User: The target is a cyclophilin TM1367-like domain-containing protein from Chloroflexota, possibly just one domain of it: MEGRKIRIEIEGLEFTIEINSTQLADLVWDKLPMEASINLWGDEIYFQTDIEFEPNDLKQVVGIGDVAFWPPGKALCLFFGQTPMSTRDEIRPASGVDVFGKLLVEPKLLKVVKPGQSINLAKVQDLS

The starting antibody Fv is: VH: EVQLQQSGVELVRAGSSVKMSCKASGYTFTGYAMNWVKQRPGQGLEWIGYNLPNYNFTAYNEKFKGKTTLTVDKSSSTAYMQLRSLTSEDSAVYFCAREILRRQTFAFDYWGQGTTLTVSS VL: DIQMTQIPSSLSASLGDRVSISCRASQDVFYNLNWYQQKPDGTIKLLIYFADTLESGVPSRFSGSGSGTDYSLTISNLEQEDIATYFCQQSFDVPETFGGGTKLEIK

This is the structural model for those sequences.
């Protein structure tokens, strides 16, 4: 089953993510479009949202390309490499996250983003 | 077999420009970043920048941003580097290198043979 | 920019020796530390990536170690073909940066 896709733009950099069919993913979808200013924490882009959600399956280890929700900051997170909490073999968020999507982009692309840049998220238009 | 074949030795006058090439074979060109690296005689290696061919994206080391233009031709699997306003400081060997993600890190797994540029006054 | 300090800049050793090369980053690179060998003819190849993982085809006498800001390359049982200049590279942050190199000679 093909997942819903979100277009992301960061100052001329454009790519997509694919989200799953969970309740969290539906909440994210229904809040689109979004605009925010990004923060970086190692190889993690994150930004605060107004999403209210209490996950019941939090992950302490993530992978390169995971897209997640971090409840304490009500933040969306894009993981593209190691974070300050990572171990040698595990990429770790600051605390448990709910993974609901994946990047459809080469992680190298995200290495050039800077804190404070604008991020825009929108539904991928359906062309027929 | 992965190969990166660079264009030949360049001898050029100061103030001119030069464009050198790096032809890739043995892999899907658009699947990997192509980097460029400078080595002046008796000095270390300096990263210039890369192209991500599949994304039509180029990143530069800020030090080289006004000096270089990095392009690709996907139909010929060839990367190009143009250097402009040449001075003696541009005399160096220039390498292209493919970059790959392995075990959560990026590394340059295949290198071209290098192109020697000599800038004469 | 992350500065990479590589020590020593040159070294001379005998066949069969064990030598080590130090690479220090100005900030944590989270194991994103690679080692390259440049032969006297100018050709460059990857030896080690992710601090300690050997690239395919690299002899097991090469090993890497370290974490945080401090990394090292060790060559045991030195052979004539190991005459080269060795460079470390951090690939964590843009711009990617290299150490100054270590020229190894066999006496």
């Amino acid at each position: 089953m093909e997942g819903r896709k979100i277009r992301i733009e960061i100052e001329g950099l454009e790519f997509t993510i694919e989200i799953n069919s969970t309740q969290l993913a539906d909440l994210v979808w229904d809040k689109l479009p979004m605009e925010a200013s990004i923060n970086l924490w190692g190889d993690e882009i994150y930004f605060q949202t107004d999403i209210e959600f209490e996950p019941n399956d939090l992950k302490q280890v993530v992978g390169i390309g995971d897209v997640a929700f971090w409840p304490p900051g009500k933040a969306l997170c894009l993981f593209f490499g190691q974070t300050p909490m990572s171990t040698r073999d595990e990429i770790r968020p600051a605390s448990g996250v709910d993974v609901f999507g994946k990047l459809l982009v080469e992680p190298k692309l995200l290495k050039v983003v800077k804190p404070g840049q604008s991020i825009n998220l929108a539904k991928v238009q359906d062309l027929s | 077999e992965v190969q990166l074949q660079q264009s030949g030795v360049e001898l050029v006058r100061a103030g001119s420009s030069v464009k050198m090439s790096c032809k890739a074979s043995g892999y899907t060109f658009t699947g990997y970043a192509m980097n460029w690296v400078k080595q002046r005689p008796g000095q270390g290696l300096e990263w210039i920048g890369y192209n991500l061919p599949n994304y039509n994206f180029t990143a530069y080391n800020e030090k080289f941003k006004g000096k270089t233009t990095l392009t690709v031709d996907k139909s010929s699997s060839t990367a190009y580097m143009q250097l402009r306003s040449l001075t003696s400081e541009d005399s160096a060997v220039y390498f292209c290198a493919r970059e790959i993600l392995r075990r959560q890190t990026f590394a340059f797994d295949y290198w071209g043979q290098g192109t020697t540029l000599t800038v004469s006054s | 920019d992350i500065q990479m300090t590589q020590i020593p800049s040159s070294l001379s050793a005998s066949l069969g020796d064990r030598v080590s090369i130090s690479c220090r980053a100005s900030q944590d690179v989270f194991y994103n530390l690679n080692w390259y060998q440049q032969k006297p003819d100018g050709t460059i190849k990857l030896l080690i990536y992710f601090a300690d993982t050997l690239e395919s085809g690299v002899p097991s006498r090469f090993s890497g170690s370290g974490s945080g800001t401090d990394y090292s390359l060790t060559i045991s049982n030195l052979e004539q073909e190991d005459i080269a200049t060795y460079f470390c590279q951090q690939s964590f942050d843009v711009p990617e940066t290299f150490g100054g190199g270590t020229k190894l000679e066999i006496k």

Where does it sit?

Expert: Numbering each chain sequentially, it covers two main target patches. Heavy-chain loops and the third light-chain loop surround a largely helical stretch from Val105 to Val112, while both chains meet a loop region running from Gln82 to Ile91. All structures and outcomes here are model predictions, untested by experiment.

User: What does tryptophan in place of light-chain Phe50 do?

Expert: Predicted binding is weaker. Phenylalanine rests against target Arg88; tryptophan does too and also reaches target Gln82, but that residue loses hydrogen bonds to light-chain Asn32 and the backbone of heavy-chain Gln104. The larger ring may crowd this polar network.

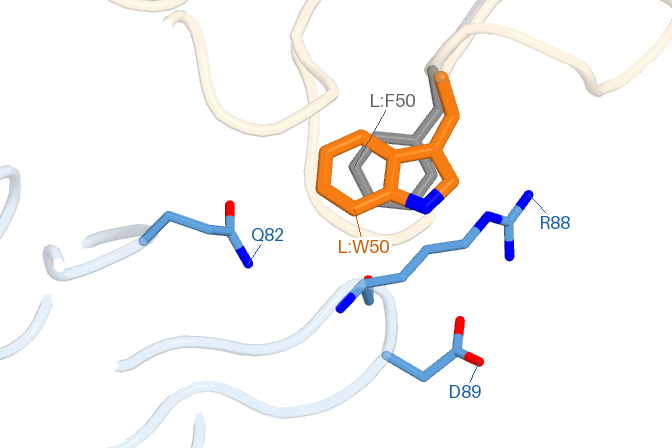
Tryptophan in place of light-chain Phe50 near target Gln82, Arg88 and Asp89, with the old side chain gray, the new one orange and target residues blue. Throughout, dashed lines are the polar contacts of just the one model drawn; only those that persist from model to model count as bonds in the text.

User: And glutamate in place of light-chain Tyr31?

Expert: The predicted effect is strongly negative. Tyrosine lies against target Arg88, and with glutamate the antibody cannot be placed reliably. An acid might seem a natural partner for arginine, but this position probably needs a broad, flat ring.

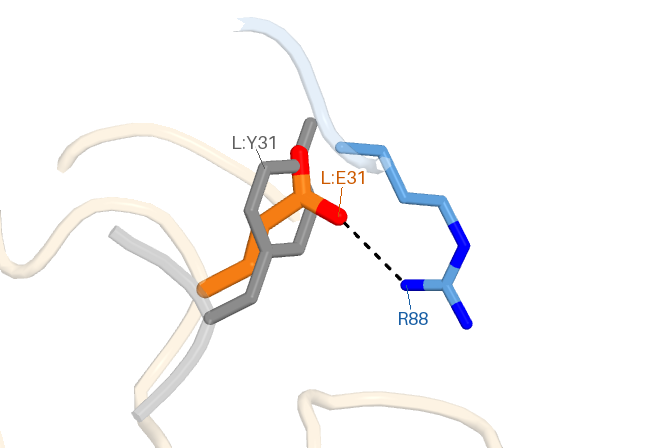
Glutamate in place of light-chain Tyr31, with target Arg88.

User: What about asparagine in place of heavy-chain Tyr50, with leucine in place of heavy-chain Phe106?

Expert: The modelled interface deteriorates sharply, leaving no trustworthy arrangement. Both original rings flank target Lys108: Tyr50 also hydrogen-bonds to its backbone, and Phe106 touches target Pro107 and Lys111. Smaller side chains may leave the lysine poorly enclosed, though their effects cannot be separated.

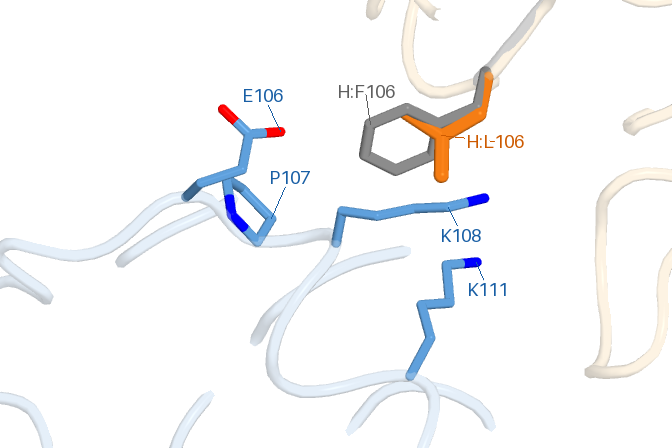
Leucine in place of heavy-chain Phe106, overlaid on the earlier pose, with target Glu106, Pro107, Lys108 and Lys111.

User: Suppose we put glutamine in place of heavy-chain Tyr50, tryptophan in place of light-chain Asp52 and glutamate in place of light-chain Ser91?

Expert: That is a large predicted loss. The step removes the ring beside target Lys108 and Asp52's salt bridge to target Arg88, and adds charge where serine only grazes target Lys111. The resulting complex is too uncertain to single out a cause.

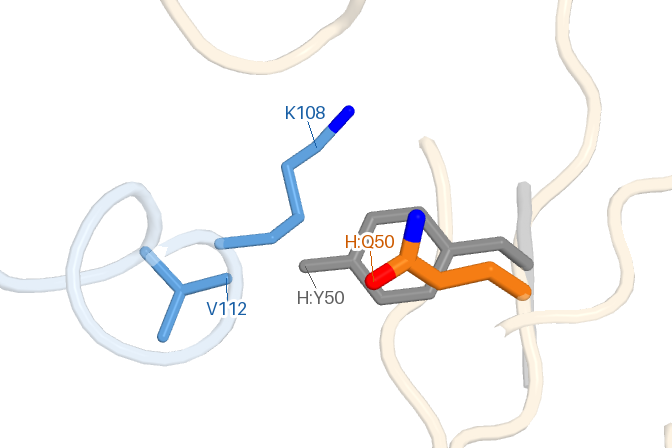
Glutamine in place of heavy-chain Tyr50, with target Lys108 and Val112.

User: How about arginine in place of heavy-chain Leu52, isoleucine in place of light-chain Asn32 and tyrosine in place of light-chain Phe92?

Expert: This is a far poorer predicted binder, with no dependable placement. Originally, Leu52 touches target Lys108 and Leu109, Asn32 hydrogen-bonds to target Gln82, and Phe92 lies on target Gly42 and Asp43. Arginine might repel the lysine, and isoleucine's side chain cannot hydrogen-bond, but any of the replacements could contribute.

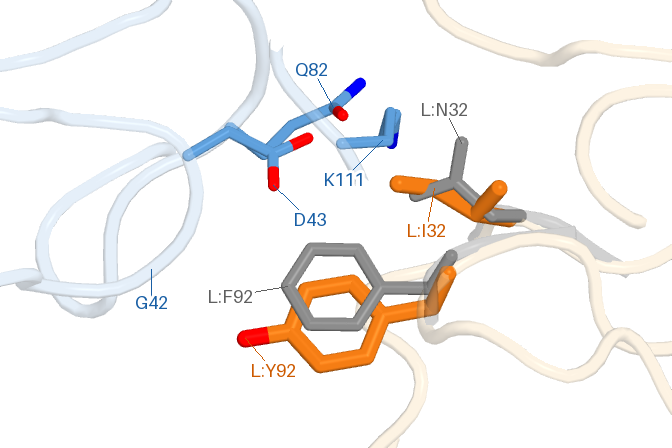
Tyrosine in place of light-chain Phe92 and isoleucine in place of light-chain Asn32, overlaid on the earlier pose, with target Gly42, Asp43, Gln82 and Lys111.

User: And isoleucine in place of heavy-chain Tyr50, with glutamate in place of light-chain Ser91?

Expert: The predicted effect is negative. Isoleucine still touches target Lys108 but lacks tyrosine's hydrogen bond. Glutamate gains a salt bridge to that lysine and a backbone hydrogen bond to target Lys111. Meanwhile, heavy-chain Leu52 loses contact with the lysine, and target Gln82 loses bonds to both chains. The new charge pair apparently cannot offset the losses.

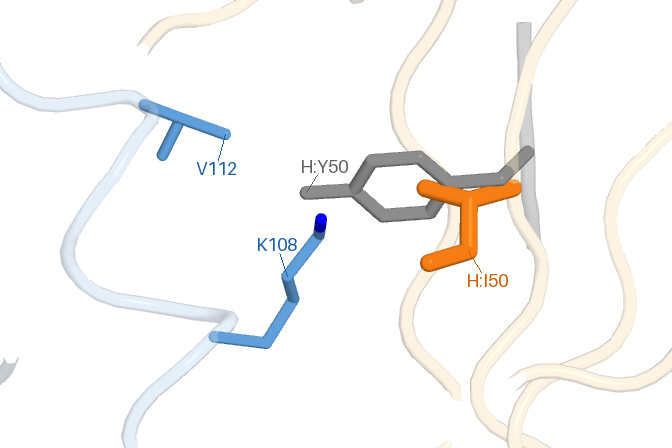
Isoleucine in place of heavy-chain Tyr50, with target Lys108 and Val112.

User: What follows from asparagine in place of heavy-chain Tyr55, phenylalanine in place of heavy-chain Leu101 and tyrosine in place of light-chain Phe92?

Expert: Predicted binding is much weaker. Tyr55 originally covers target Val105, Glu106 and Leu109, Leu101 brushes target Ile64 and Pro107, and Phe92 meets target Gly42 and Asp43. No credible complex emerges to explain the drop. Tyrosine at light-chain 92 recurs here, but again with other replacements.

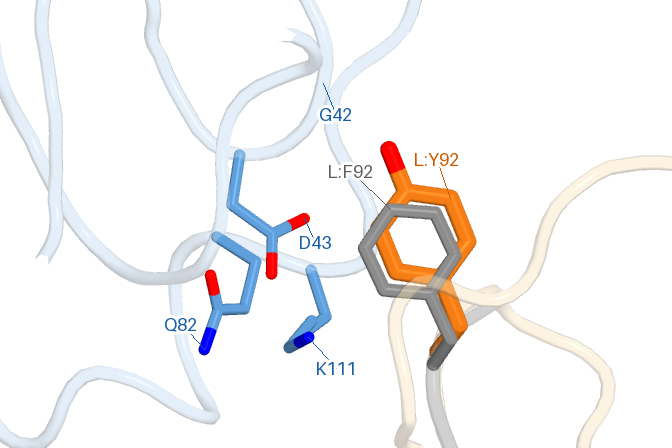
Tyrosine in place of light-chain Phe92, with target Gly42, Asp43, Gln82 and Lys111.

User: What about asparagine in place of light-chain Phe30?

Expert: The modelled interface deteriorates. Phenylalanine spans target Gln82, Thr83 and Pro84, whereas asparagine reaches only Gln82, hydrogen-bonding to it. Heavy-chain Gln104 loses its backbone bond there, and light-chain Phe92 slips off target Asp43. Broad nonpolar coverage seems worth more here than added polar contacts.

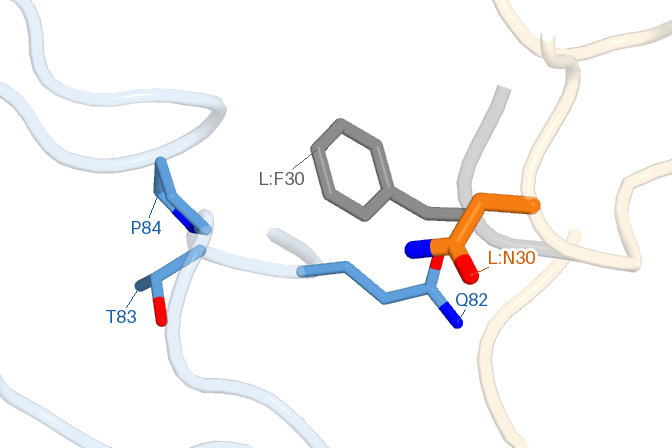
Asparagine in place of light-chain Phe30, with target Gln82, Thr83 and Pro84.

User: And lysine in place of heavy-chain Tyr55, glutamate in place of light-chain Asp52 and glutamine in place of light-chain Val94?

Expert: A large predicted loss results, and the starting design remains the current lead. The original residues meet target Glu106, Arg88 and Lys111, respectively. The antibody's new position is unreliable, so contacts cannot say which replacement matters.

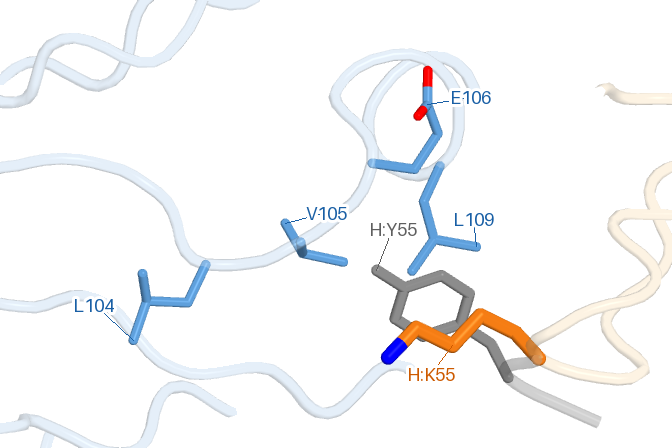
Lysine in place of heavy-chain Tyr55, with target Leu104, Val105, Glu106 and Leu109.

User: What does tyrosine in place of heavy-chain Phe106 do?

Expert: The modelled interface improves, making this the current lead. The ring stays against target Lys108 and Lys111, trades Pro107 for Glu106, and now hydrogen-bonds to Glu106 and the Lys108 backbone. Heavy-chain Tyr50 gives up its bond to that backbone, heavy-chain Leu52 shifts from Lys108 to Glu106, and heavy-chain Ala33 meets the lysine. The likely advantage is adding a hydroxyl while keeping the aromatic surface.

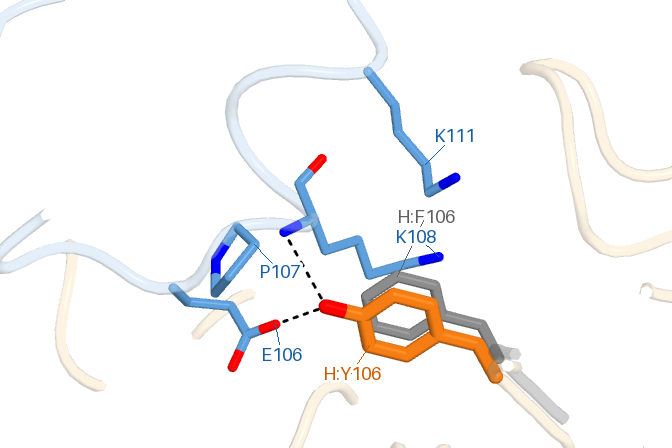
Tyrosine in place of heavy-chain Phe106, with target Glu106, Pro107, Lys108 and Lys111.

User: And histidine in place of light-chain Phe92?

Expert: It is a poorer predicted binder than the current lead. Phenylalanine covers target Gly42 and Asp43 while its backbone bonds to target Lys111; histidine merely skims target Gln82 and Lys111. Several heavy-chain contacts also disappear. The smaller, more polar ring probably fills this spot less well.

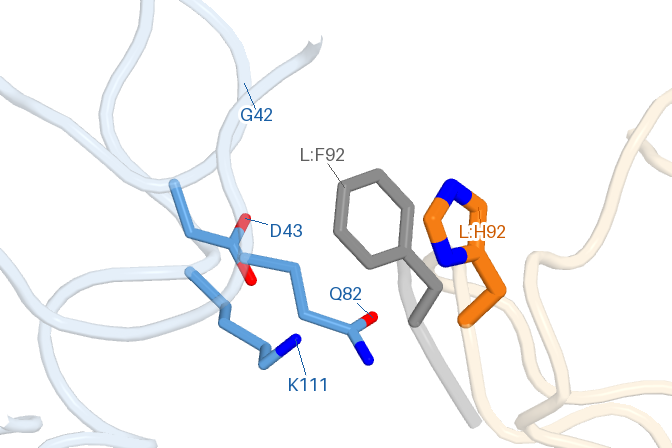
Histidine in place of light-chain Phe92, with target Gly42, Asp43, Gln82 and Lys111.

User: How about arginine in place of heavy-chain Gln104, tryptophan in place of light-chain Tyr31 and glutamine in place of light-chain Asp52?

Expert: Predicted binding is stronger, and all three replacements enter the current lead. Arginine gives up glutamine's hydrogen bonds to target Gln82 and Asp89, but lies along target Ile64, Asp89 and Ile91 and bonds to the target Arg88 backbone. Tryptophan extends the ring contact from Arg88 to target Thr87, while Gln52 touches Arg88 without the former salt bridge. Light-chain Phe50 gains a backbone bond to Arg88, and light-chain Asn32 loses its bond to Gln82. Fuller coverage of this loop may explain the gain, though no replacement can be credited alone.

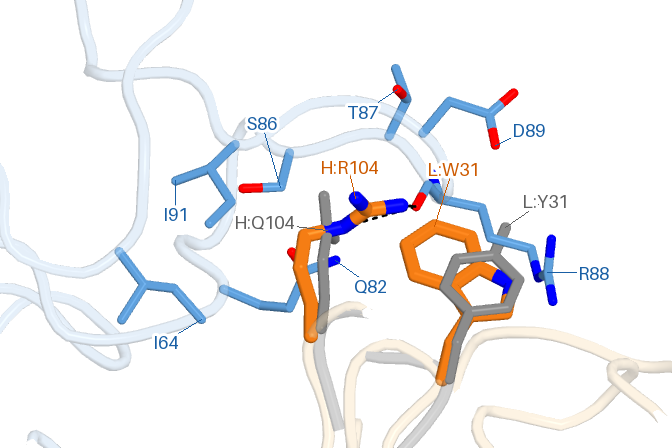
Arginine in place of heavy-chain Gln104 and tryptophan in place of light-chain Tyr31, with target Ile64, Gln82, Ser86, Thr87, Arg88, Asp89 and Ile91.

User: What about lysine in place of heavy-chain Tyr55, glutamine in place of heavy-chain Glu99 and tryptophan in place of light-chain Glu96?

Expert: The predicted effect is severely negative, with no convincing complex. Both glutamates form salt bridges with target Lys108 in the current lead, so removing them is a plausible cause. Lysine replacing the ring beside target Glu106 could also contribute.

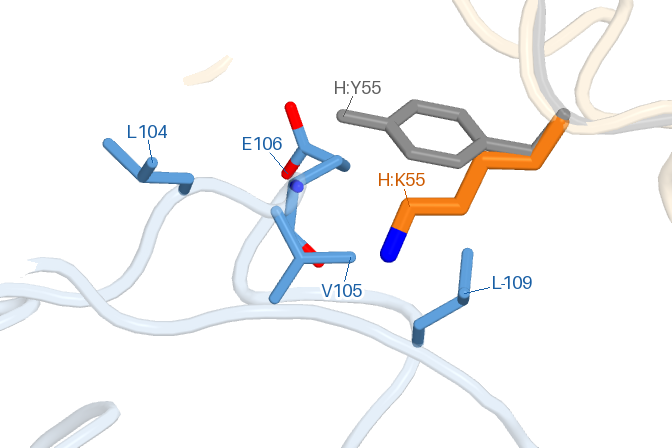
Lysine in place of heavy-chain Tyr55, overlaid on the earlier pose, with target Leu104, Val105, Glu106 and Leu109.

User: And glutamate in place of heavy-chain Tyr55?

Expert: Predicted binding is essentially unchanged, so the current lead stands. Glutamate keeps the contact with target Val105 and the hydrogen bond to the target Glu106 backbone, while losing the packing against Glu106 and Leu109. The ring appears dispensable.

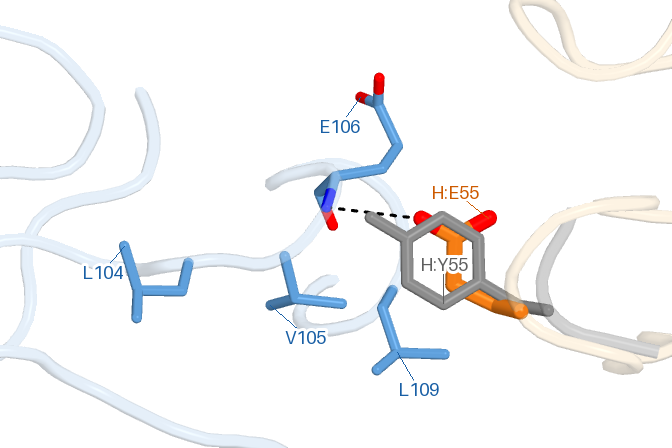
Glutamate in place of heavy-chain Tyr55, with target Leu104, Val105, Glu106 and Leu109.

User: What if glutamate in place of heavy-chain Tyr55 comes with aspartate in place of light-chain Thr53?

Expert: This step is a predicted gain, and both replacements are kept. Glutamate behaves as before, while aspartate turns threonine's hydrogen bond with target Arg88 into a salt bridge. Heavy-chain Arg104 loses its bond to the Arg88 backbone, but its own backbone and light-chain Asn32 now bond to target Gln82. Since glutamate alone changes little, aspartate probably supplies the benefit.

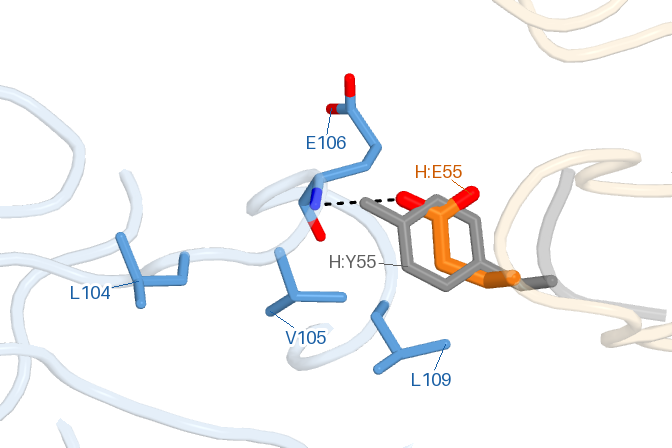
Glutamate in place of heavy-chain Tyr55, with target Leu104, Val105, Glu106 and Leu109.

User: Which design comes out best overall?

Expert: That last one, a far better predicted binder than the start, with a confidently modelled interface. It carries heavy-chain Glu55, Arg104 and Tyr106, and light-chain Trp31, Gln52 and Asp53.

Its sequence is: VH: EVQLQQSGVELVRAGSSVKMSCKASGYTFTGYAMNWVKQRPGQGLEWIGYNLPNENFTAYNEKFKGKTTLTVDKSSSTAYMQLRSLTSEDSAVYFCAREILRRRTYAFDYWGQGTTLTVSS VL: DIQMTQIPSSLSASLGDRVSISCRASQDVFWNLNWYQQKPDGTIKLLIYFAQDLESGVPSRFSGSGSGTDYSLTISNLEQEDIATYFCQQSFDVPETFGGGTKLEIK

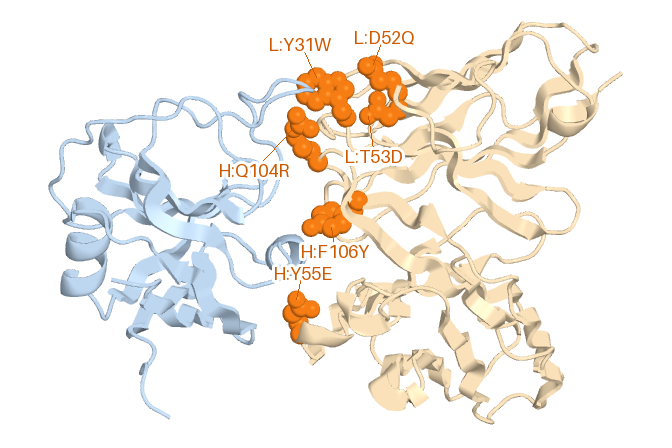
The final complex, with the target pale blue, the antibody pale orange and side chains that differ from the start as orange spheres.

User: So what does this target want from a binder?

Expert: The predictions favor enclosing target Lys108 and Arg88 with both rings and acids. For Lys108, that means heavy-chain Tyr50 and Tyr106, with salt bridges from heavy-chain Glu99 and light-chain Glu96. For Arg88, it means a large aromatic at light-chain 31, phenylalanine at light-chain 50 and an acid at light-chain 53.

They also favor phenylalanine at light-chain 30 and 92, over target Pro84 and Gly42, and a long side chain at heavy-chain 104, along target Ile64 and Ile91. Heavy-chain 55 accepts tyrosine or glutamate. The things to avoid are small or polar substitutes for the light-chain rings, extra bulk at light-chain 50 and, less certainly, stripping the rings or acids from around target Lys108.